Engineer: The target is a histidine kinase from the Terrabacteria group, possibly just one domain of it: MAGYSVPTRETDPVHTVRTVGRLAQMVLELRDEYVRDPRPDTLDQIIRRLDEINRLSLELKRRQELDAEGADESETSDDEN

The starting nanobody, numbered sequentially along its chain, is: QVQLQESGGGLVQPGGSLRLSCAASGFNFEDSKMYWVRQAPEKGLEWVSTIIAEDGKTYYKDSVKGRFTVSRDNAKNTLYLQMNSLKPEDAAQYYCAKANPGGAGLRRGSVSRGQGTQVTVSS

This is the structural model for those sequences.
């Protein structure tokens, strides 16, 4: 991988949003399974997928805060040395 | 290319024990949630046990709790089911199953399973 840096999936909010969508679809499928056959492993899986979604949501919020801080710093950085 | 091969079934008397094995290949076994399911004549597929890939946590159908133990050996790509105190109602074809990518449960298309191994408990 010579010479060029490509944004990682960790810095691409579109990738994160797609992952949230996939997890949400899994929760809906687990919901249908749980209602039909209430098993403790299915419930655990629902909880784990919701925890992953929450973690990703926090990352998106943090990214929005950094973008806002970057705009503020850019506005205050006017004179060079 | 997913391959699951169950073995260790047989004929036992009530109260006996069996240890089932499931040899796995063609996928990342260590990262896969694994199930044991069974099917008796005139019955649908029945969930027996689950082992979670992330932390190895195990779950059991109520009727087998305390009698069956699921385990895995990631170095050997092998899933096990130790069955103790077997009862006639445990007689079934036993399958190991893996969750497919993007699969969420035991619904159609969510798991791959092997050909099974027969457990018979004399009445």
């Amino acid at each position: 991988m010579a010479g060029y840096s490509v944004p990682t999936r960790e810095t691409d909010p579109v990738h994160t949003v797609r992952t949230v969508g996939r997890l949400a679809q899994m929760v809906l499928e687990l919901r249908d399974e749980y209602v039909r056959d209430p098993r403790p492993d299915t419930l655990d899986q629902i909880i784990r997928r919701l925890d992953e979604i929450n973690r990703l949501s926090l990352e998106l919020k943090r990214r929005q805060e950094l973008d806002a801080e970057g705009a503020d710093e850019s506005e205050t950085s006017d004179d060079e040395n | 290319q997913v391959q699951l091969q169950e073995s260790g079934g047989g004929l036992v008397q009530p109260g006996g024990s069996l240890r089932l094995s499931c040899a796995a290949s063609g996928f990342n076994f260590e990262d896969s949630k694994m199930y044991w399911v069974r099917q008796a004549p005139e019955k649908g597929l029945e969930w027996v046990s689950t082992i979670i890939a992330e932390d190895g946590k195990t779950y059991y159908k109520d009727s087998v709790k305390g009698r069956f133990t699921v385990s895995r050996d990631n170095a050997k790509n092998t899933l096990y089911l130790q069955m103790n105190s077997l009862k006639p109602e445990d007689a079934a074809q036993y399958y190991c199953a893996k969750a497919n990518p993007g699969g969420a449960g035991l619904r159609r298309g969510s798991v791959s399973r092997g050909q099974g191994t027969q457990v018979t408990v004399s009445s």

Analyst: All structures and binding outcomes here are computer predictions, not measurements.

Engineer: The first step changes the binder's lysine 33 to glutamine, aspartate 55 to tyrosine and glycine 103 to glutamate. On the target, Lys33 hydrogen-bonds to Gln45, Asp55 forms a salt bridge with Arg48 and Gly103 grazes Met26. Does the binder stick better?

Analyst: No, predicted binding is worse, so the starting design remains the template for further changes. No reliable pose emerges. Losing the salt bridge may contribute, but the three effects cannot be separated.

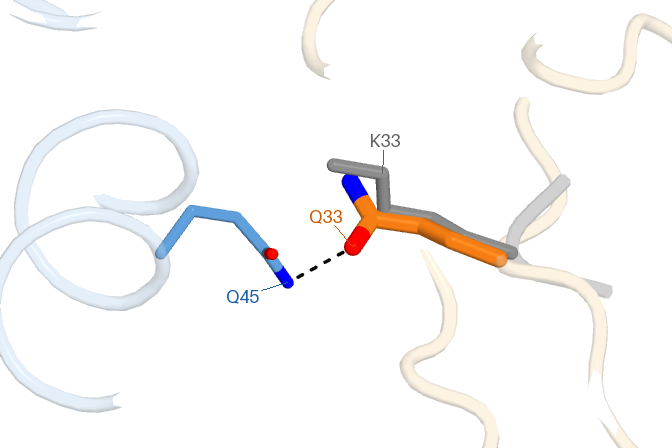
Lysine 33 to glutamine near target Gln45, with the old side chain gray, the new one orange and the target residue blue. In every panel, a dashed line is a polar contact in that particular model; the text counts only contacts that most of the models share.

Engineer: Would you expect glycine 102 to histidine, in CDR3, to destabilise the complex? The glycine only brushes target Met26 and Glu29.

Analyst: No, predicted stability stays about the same, and the template is kept. His102 rests against target Arg22, so there seems to be room for a side chain but little to gain from this one.

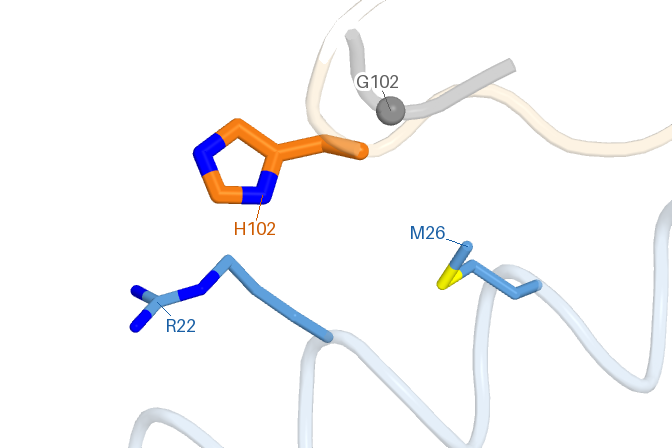
Glycine 102 to histidine, with target Arg22 and Met26.

Engineer: In CDR2, Glu54 forms salt bridges with target Arg48 and Arg49. Could glutamate 54 to tyrosine give a tighter hold?

Analyst: No, the modelled hold is looser, and the variant cannot be placed with confidence. A neutral ring probably cannot replace a negative charge beside two arginines.

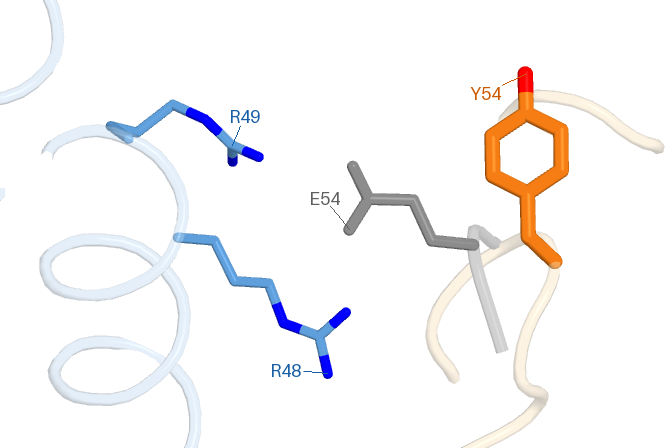
Glutamate 54 to tyrosine, overlaid on the earlier pose beside target Arg48 and Arg49.

Engineer: Could tyrosine 59 to threonine with glycine 103 to proline boost binding? Tyr59 lies against target Pro40, Asp41 and Asp44, hydrogen-bonding to the last, while Gly103 skims target Met26.

Analyst: No, the pair is predicted to reduce binding, with no dependable pose. Threonine may cover too little surface, or proline may distort CDR3.

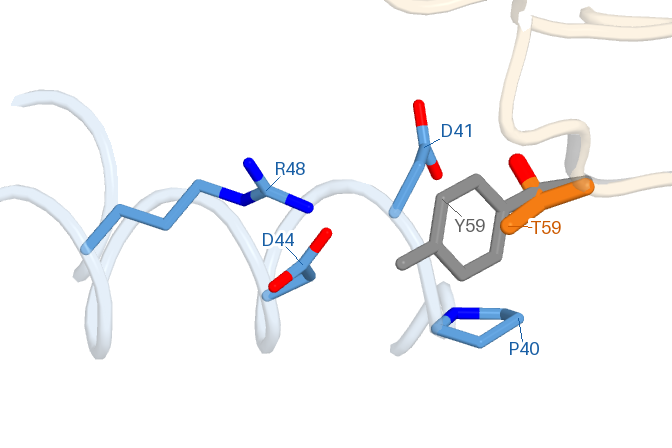
Tyrosine 59 to threonine, overlaid on the earlier pose near target Pro40, Asp41 and Asp44.

Engineer: Does tyrosine 59 to lysine alone, at that same patch of proline and aspartates, make the binder stick better?

Analyst: No, computed binding is worse, and the pose is again uncertain. A positive charge looks suited to two aspartates, but the patch seems to prefer a ring's broad face.

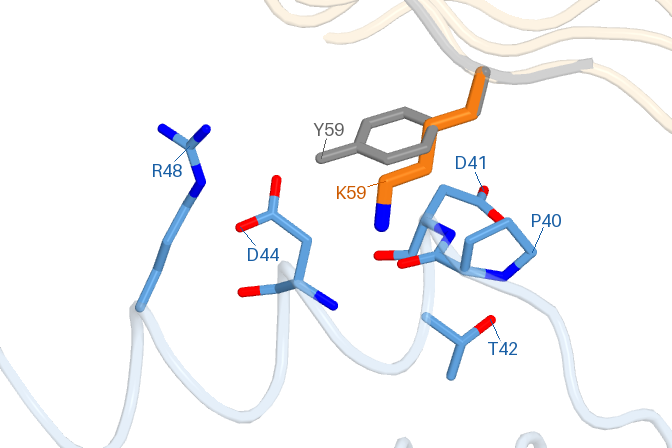
Tyrosine 59 to lysine, overlaid on the earlier pose near target Pro40, Asp41 and Asp44.

Engineer: Would glycine 103 to serine with arginine 107 to tyrosine destabilise the complex? Gly103 has its faint contact with target Met26, and Arg107 sits near the like-charged target Arg36.

Analyst: No, the complex is predicted to be stabilised, and this becomes the template. Tyr107 settles against target Glu33, Arg36 and Asp37, with a backbone hydrogen bond to Glu33 and another hydrogen bond to Asp37. Binder Arg108 gains a salt bridge to target Asp32, while Ser103 hardly reaches target Glu29. Trading repulsion for packing is a plausible reason, though the serine may contribute too.

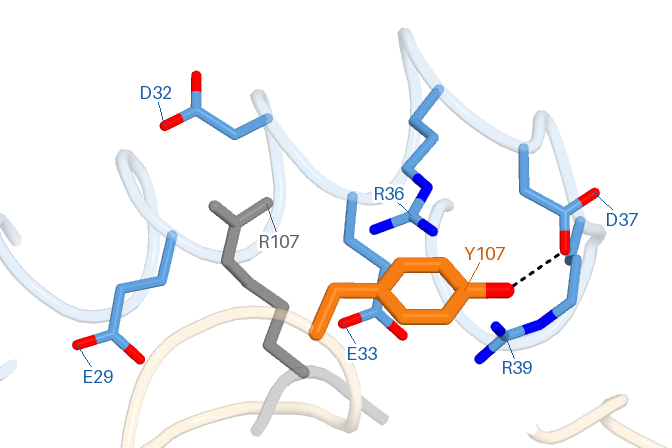
Arginine 107 to tyrosine among target Glu33, Arg36 and Asp37.

Engineer: Could tyrosine 59 to tryptophan tighten the hold? The tyrosine still covers target Pro40, Asp41 and Asp44, with its hydrogen bond to Asp44.

Analyst: Yes, the predicted hold is tighter, so Trp59 joins the template. It covers the same three residues without that hydrogen bond. Nearby, binder Ile52 now meets target Arg48, and binder Lys57 forms a salt bridge with target Asp44. Given how threonine and lysine fare, aromatic surface probably matters more here than the hydroxyl.

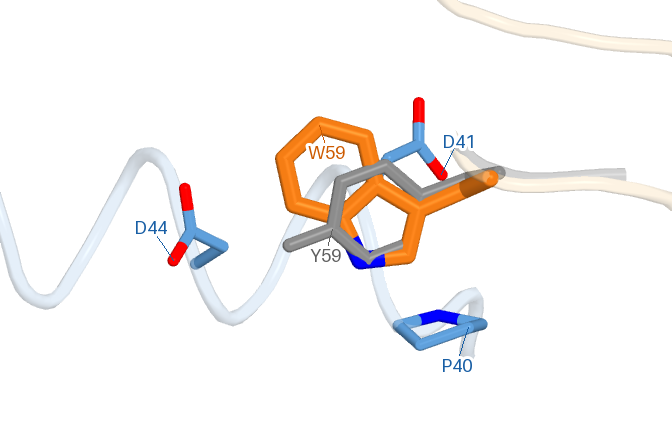
Tyrosine 59 to tryptophan against target Pro40, Asp41 and Asp44.

Engineer: Binder Ala99 has no consistent contact with the target. Could alanine 99 to glutamate boost binding?

Analyst: No, it is expected to reduce binding, and the template keeps alanine. Glu99 finds no lasting partner either, so the contacts do not explain the loss.

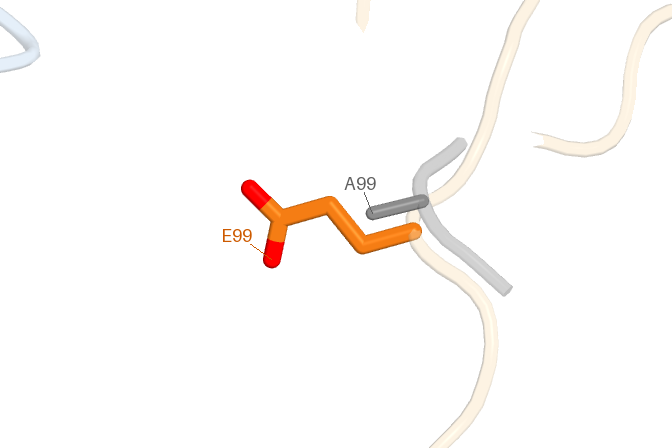
Alanine 99 to glutamate, with no target residue close enough to draw.

Engineer: Does threonine 50 to serine make the binder stick better? Thr50 touches target Asp41 and hydrogen-bonds to it.

Analyst: No, modelled binding is worse. Ser50 keeps both contacts, but binder Ile52 loses its packing against target Arg48. Binder Lys33 gains a salt bridge to target Asp41 while coming near the like-charged target Arg39. Threonine's methyl group may help keep its neighbours arranged.

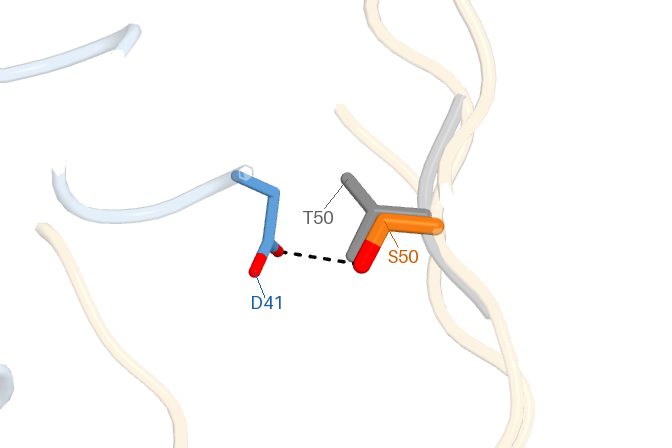
Threonine 50 to serine beside target Asp41.

Engineer: Take lysine 57 to threonine, tryptophan 59 to tyrosine and tyrosine 107 to arginine. On the target, Lys57 pairs with Asp44 near Arg48, Trp59 covers the Pro40 patch, and Tyr107 engages Glu33 and Asp37. Would this destabilise the complex?

Analyst: Yes, the predicted destabilisation is large. Thr57 hydrogen-bonds to target Arg48 and Tyr59 to target Asp44, but the salt bridge is gone and Arg107 only grazes target Glu29 and Glu33. Undoing both aromatic changes probably hurts, though the share owed to Thr57 is unknown.

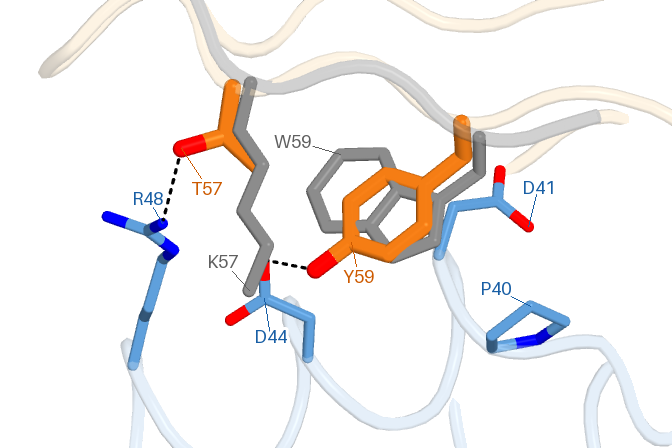
Tryptophan 59 to tyrosine and lysine 57 to threonine, with target Pro40, Asp41, Asp44 and Arg48.

Engineer: Could glycine 102 to serine with leucine 106 to glycine give a tighter hold? Gly102 brushes target Glu29, and Leu106 makes a backbone hydrogen bond to target Glu33.

Analyst: No, the computed hold is far looser. Ser102 remains marginal, but positions 106 and 107 both lose their backbone bonds to target Glu33, and binder Lys33 comes off target Gln45. Glycine may leave the loop too flexible, although this step does not isolate it.

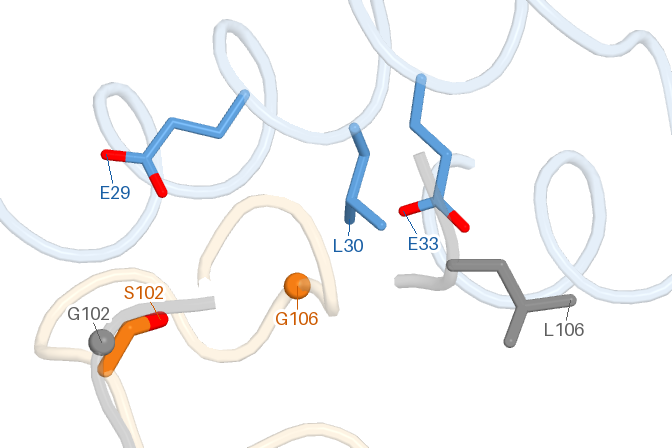
Leucine 106 to glycine and glycine 102 to serine near target Glu29 and Glu33, with the old binder overlaid on the new pose.

Engineer: Could glutamate 54 to asparagine, aspartate 55 to tryptophan and glycine 102 to asparagine boost binding? The acids pair with target Arg49 and Arg48 respectively, and Gly102 skims target Glu29.

Analyst: No, predicted binding falls sharply, and no trustworthy pose remains. Removing both charges that face the arginines is a likely cause, in keeping with the tyrosine result at 54.

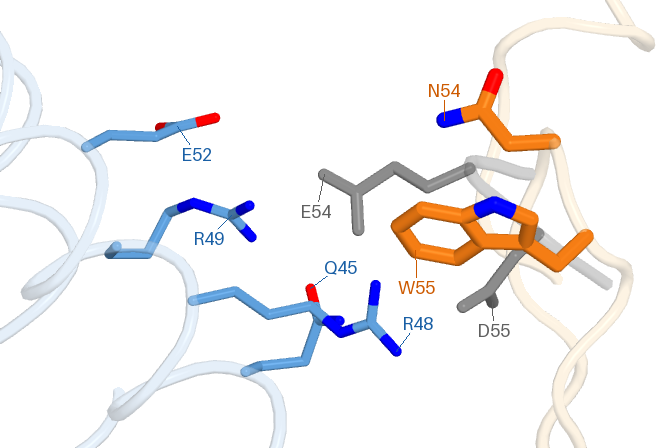
Glutamate 54 to asparagine and aspartate 55 to tryptophan, overlaid on the earlier pose near target Arg48 and Arg49.

Engineer: Does glycine 105 to alanine with arginine 108 to lysine make the binder stick better? Gly105 just reaches target Glu33, and Arg108 has its salt bridge with target Asp32.

Analyst: No, binding is expected to worsen. Ala105 lightly touches target Glu29 and Glu33, while Lys108 loses the bridge and merely brushes target Arg36. Lysine keeps the charge but may lack arginine's reach and geometry, and alanine could also strain the loop.

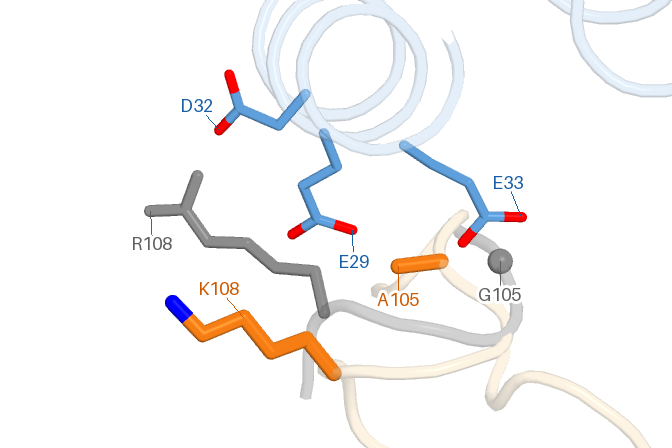
Arginine 108 to lysine and glycine 105 to alanine, with target Glu29, Asp32 and Glu33.

Engineer: Would glutamate 54 to valine, leucine 106 to asparagine and arginine 108 to lysine destabilise the complex? The old residues bond to target Arg49, Glu33 and Asp32 respectively.

Analyst: Yes, the modelled complex is much less stable, with no clear pose. Disturbing salt bridges in two loops at once could account for it, and losing leucine may add to the cost.

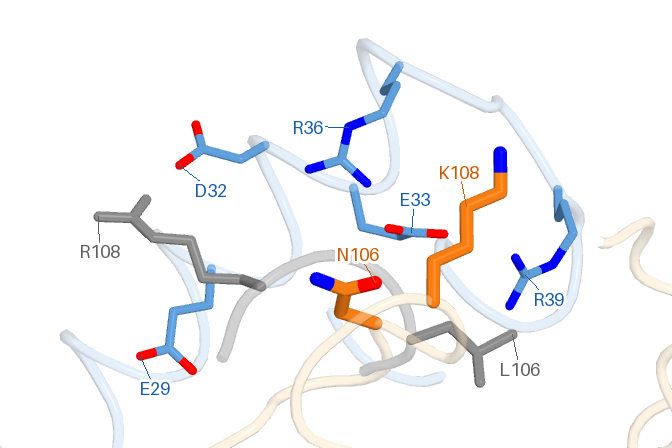
Leucine 106 to asparagine and arginine 108 to lysine near target Asp32, Glu33 and Arg36.

Engineer: Could tyrosine 35 to aspartate with alanine 104 to leucine tighten the hold? Tyr35 grazes target Arg39 and Asp41. Ala104 nestles among target Met26, Glu29 and Leu30, with a backbone hydrogen bond to Glu29.

Analyst: No, the predicted hold is far looser, and the pose shifts. Asp35 pairs with target Arg39 but sits near the like-charged Asp41. Leu104 lies against target Gln25 instead, and both backbone bonds to target Glu33 disappear. Leucine may be too large for alanine's niche, though either change could drive the shift.

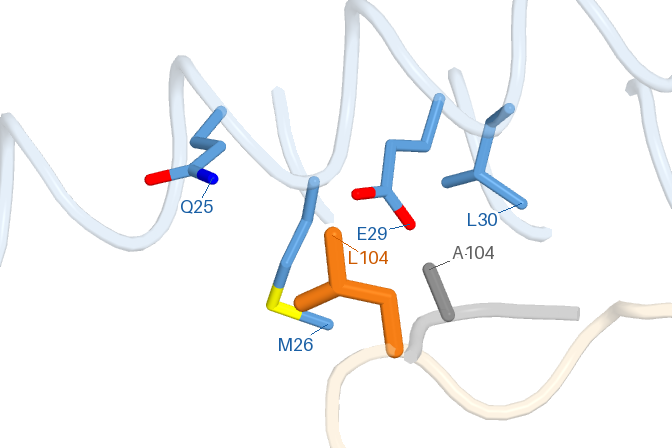
Alanine 104 to leucine, with target Gln25, Met26, Glu29 and Leu30.

Engineer: Could threonine 50 to histidine with arginine 108 to valine boost binding? Thr50 hydrogen-bonds to target Asp41, and Arg108 pairs with target Asp32.

Analyst: No, computed binding drops steeply, and the binder has no convincing placement. Histidine may crowd a site that suits threonine, and valine cannot form a salt bridge.

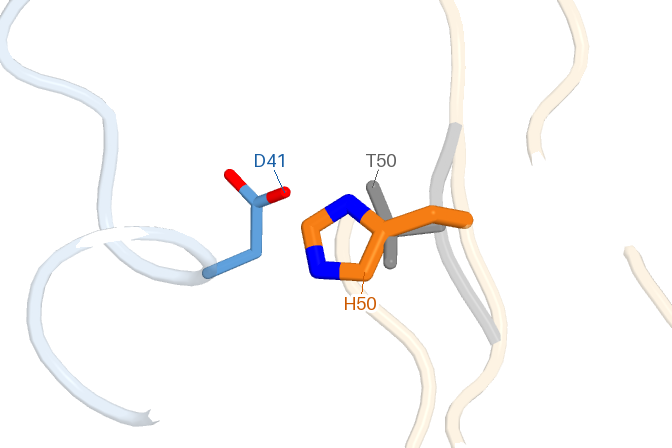
Threonine 50 to histidine, overlaid on the earlier pose beside target Asp41.

Engineer: Does tyrosine 107 to glutamate make the binder stick better? The tyrosine lies against target Glu33 and Asp37, with hydrogen bonds to both.

Analyst: No, predicted binding is worse. Glu107 makes only glancing contact with target Glu33 and Arg36. This patch carries both charges, which may be why a neutral ring suits it better than either glutamate or arginine.

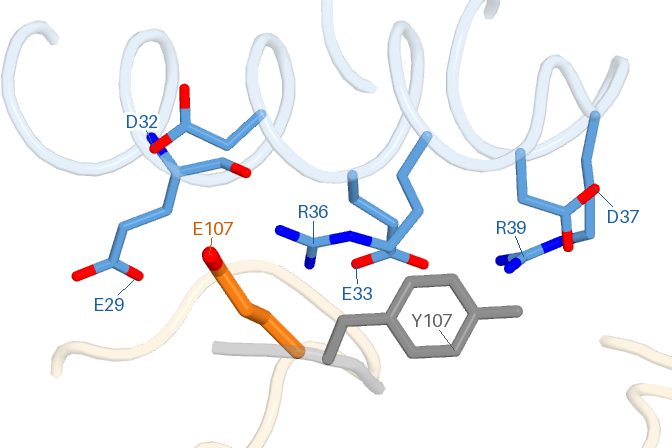
Tyrosine 107 to glutamate among target Glu33, Arg36 and Asp37.

Engineer: Would asparagine 28 to threonine, lysine 33 to asparagine and alanine 99 to glutamate destabilise the complex? Lys33 leans on target Gln45, and the other two have no consistent target contact.

Analyst: No, the complex is predicted to be stabilised, and all three enter the template. Glu99 now forms a salt bridge with target Arg49, while Thr28 finds no regular partner. Binder Asn33 and Tyr35 hydrogen-bond to target Gln45, which binder Ile52 also touches. Target Asp44 loses its bridge to Lys57 but gains a hydrogen bond from Trp59. Since Glu99 alone is unfavourable, its value seems to depend on context, perhaps on replacing the long, positive Lys33.

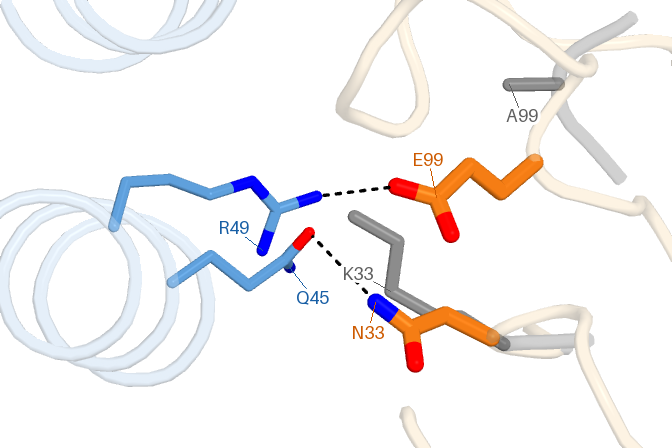
Lysine 33 to asparagine and alanine 99 to glutamate, with target Gln45 and Arg49.

Engineer: Could serine 103 to aspartate give a tighter hold? The serine only skims target Met26 and Glu29.

Analyst: No, the modelled hold is far looser, so serine stays. Asp103 puts a negative charge beside target Glu29, and binder Glu99 loses its bridge to target Arg49. Repulsion at a minor contact apparently can unsettle other parts of the interface.

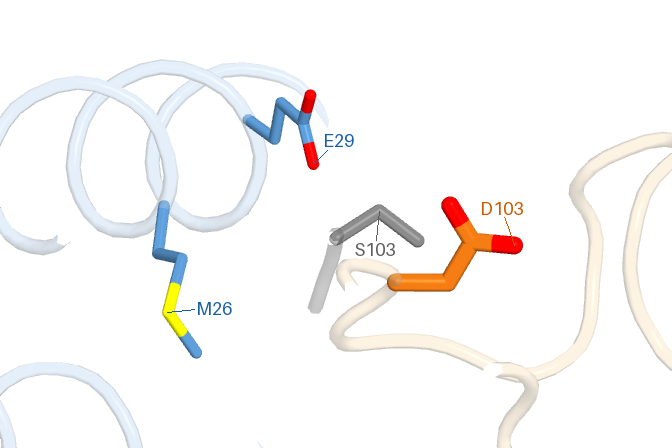
Serine 103 to aspartate beside target Met26 and Glu29.

Engineer: Which design is best overall?

Analyst: The current template, which is predicted to bind far better than the start and has a confidently modelled interface. It carries Thr28, Asn33, Trp59, Glu99, Ser103 and Tyr107: QVQLQESGGGLVQPGGSLRLSCAASGFTFEDSNMYWVRQAPEKGLEWVSTIIAEDGKTWYKDSVKGRFTVSRDNAKNTLYLQMNSLKPEDAAQYYCAKENPGSAGLYRGSVSRGQGTQVTVSS

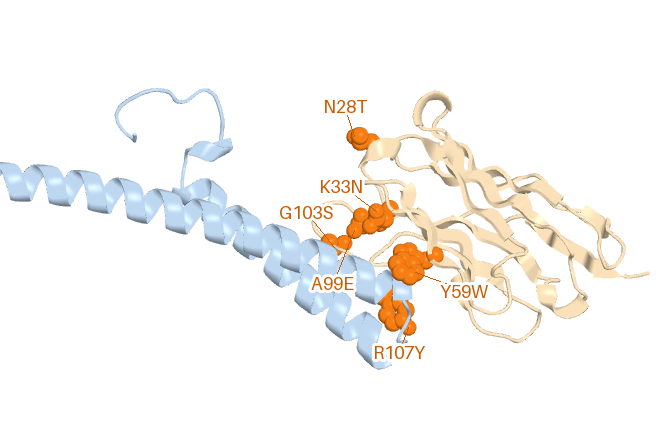
The whole final complex, with the target pale blue, the binder pale orange and side chains that differ from the start as orange spheres.

Engineer: What does this target want from a binder?

Analyst: The predictions favor acids at binder positions 54 and 55 facing target Arg48, and at 99 facing Arg49, though Glu99 is favored only alongside Thr28 and Asn33. The binder's Asn33 and Tyr35 supply hydrogen bonds to target Gln45, with Ile52 packed alongside. The target stretch from Arg39 to Asp44 suits a large aromatic at 59, threonine at 50 and the framework's Trp47.

In CDR3, they favor a small residue at 104 against target Met26 and Leu30, Leu106 and Tyr107 making backbone bonds to target Glu33, and arginine at 108 reaching a target acid, Glu29 in the final design. They argue against an acid at 103, a charge at 107, lysine at 59 and removing the CDR2 acids. Bulk at 50 or 104 and glycine at 106 also look unfavourable, though that evidence comes only from combined changes.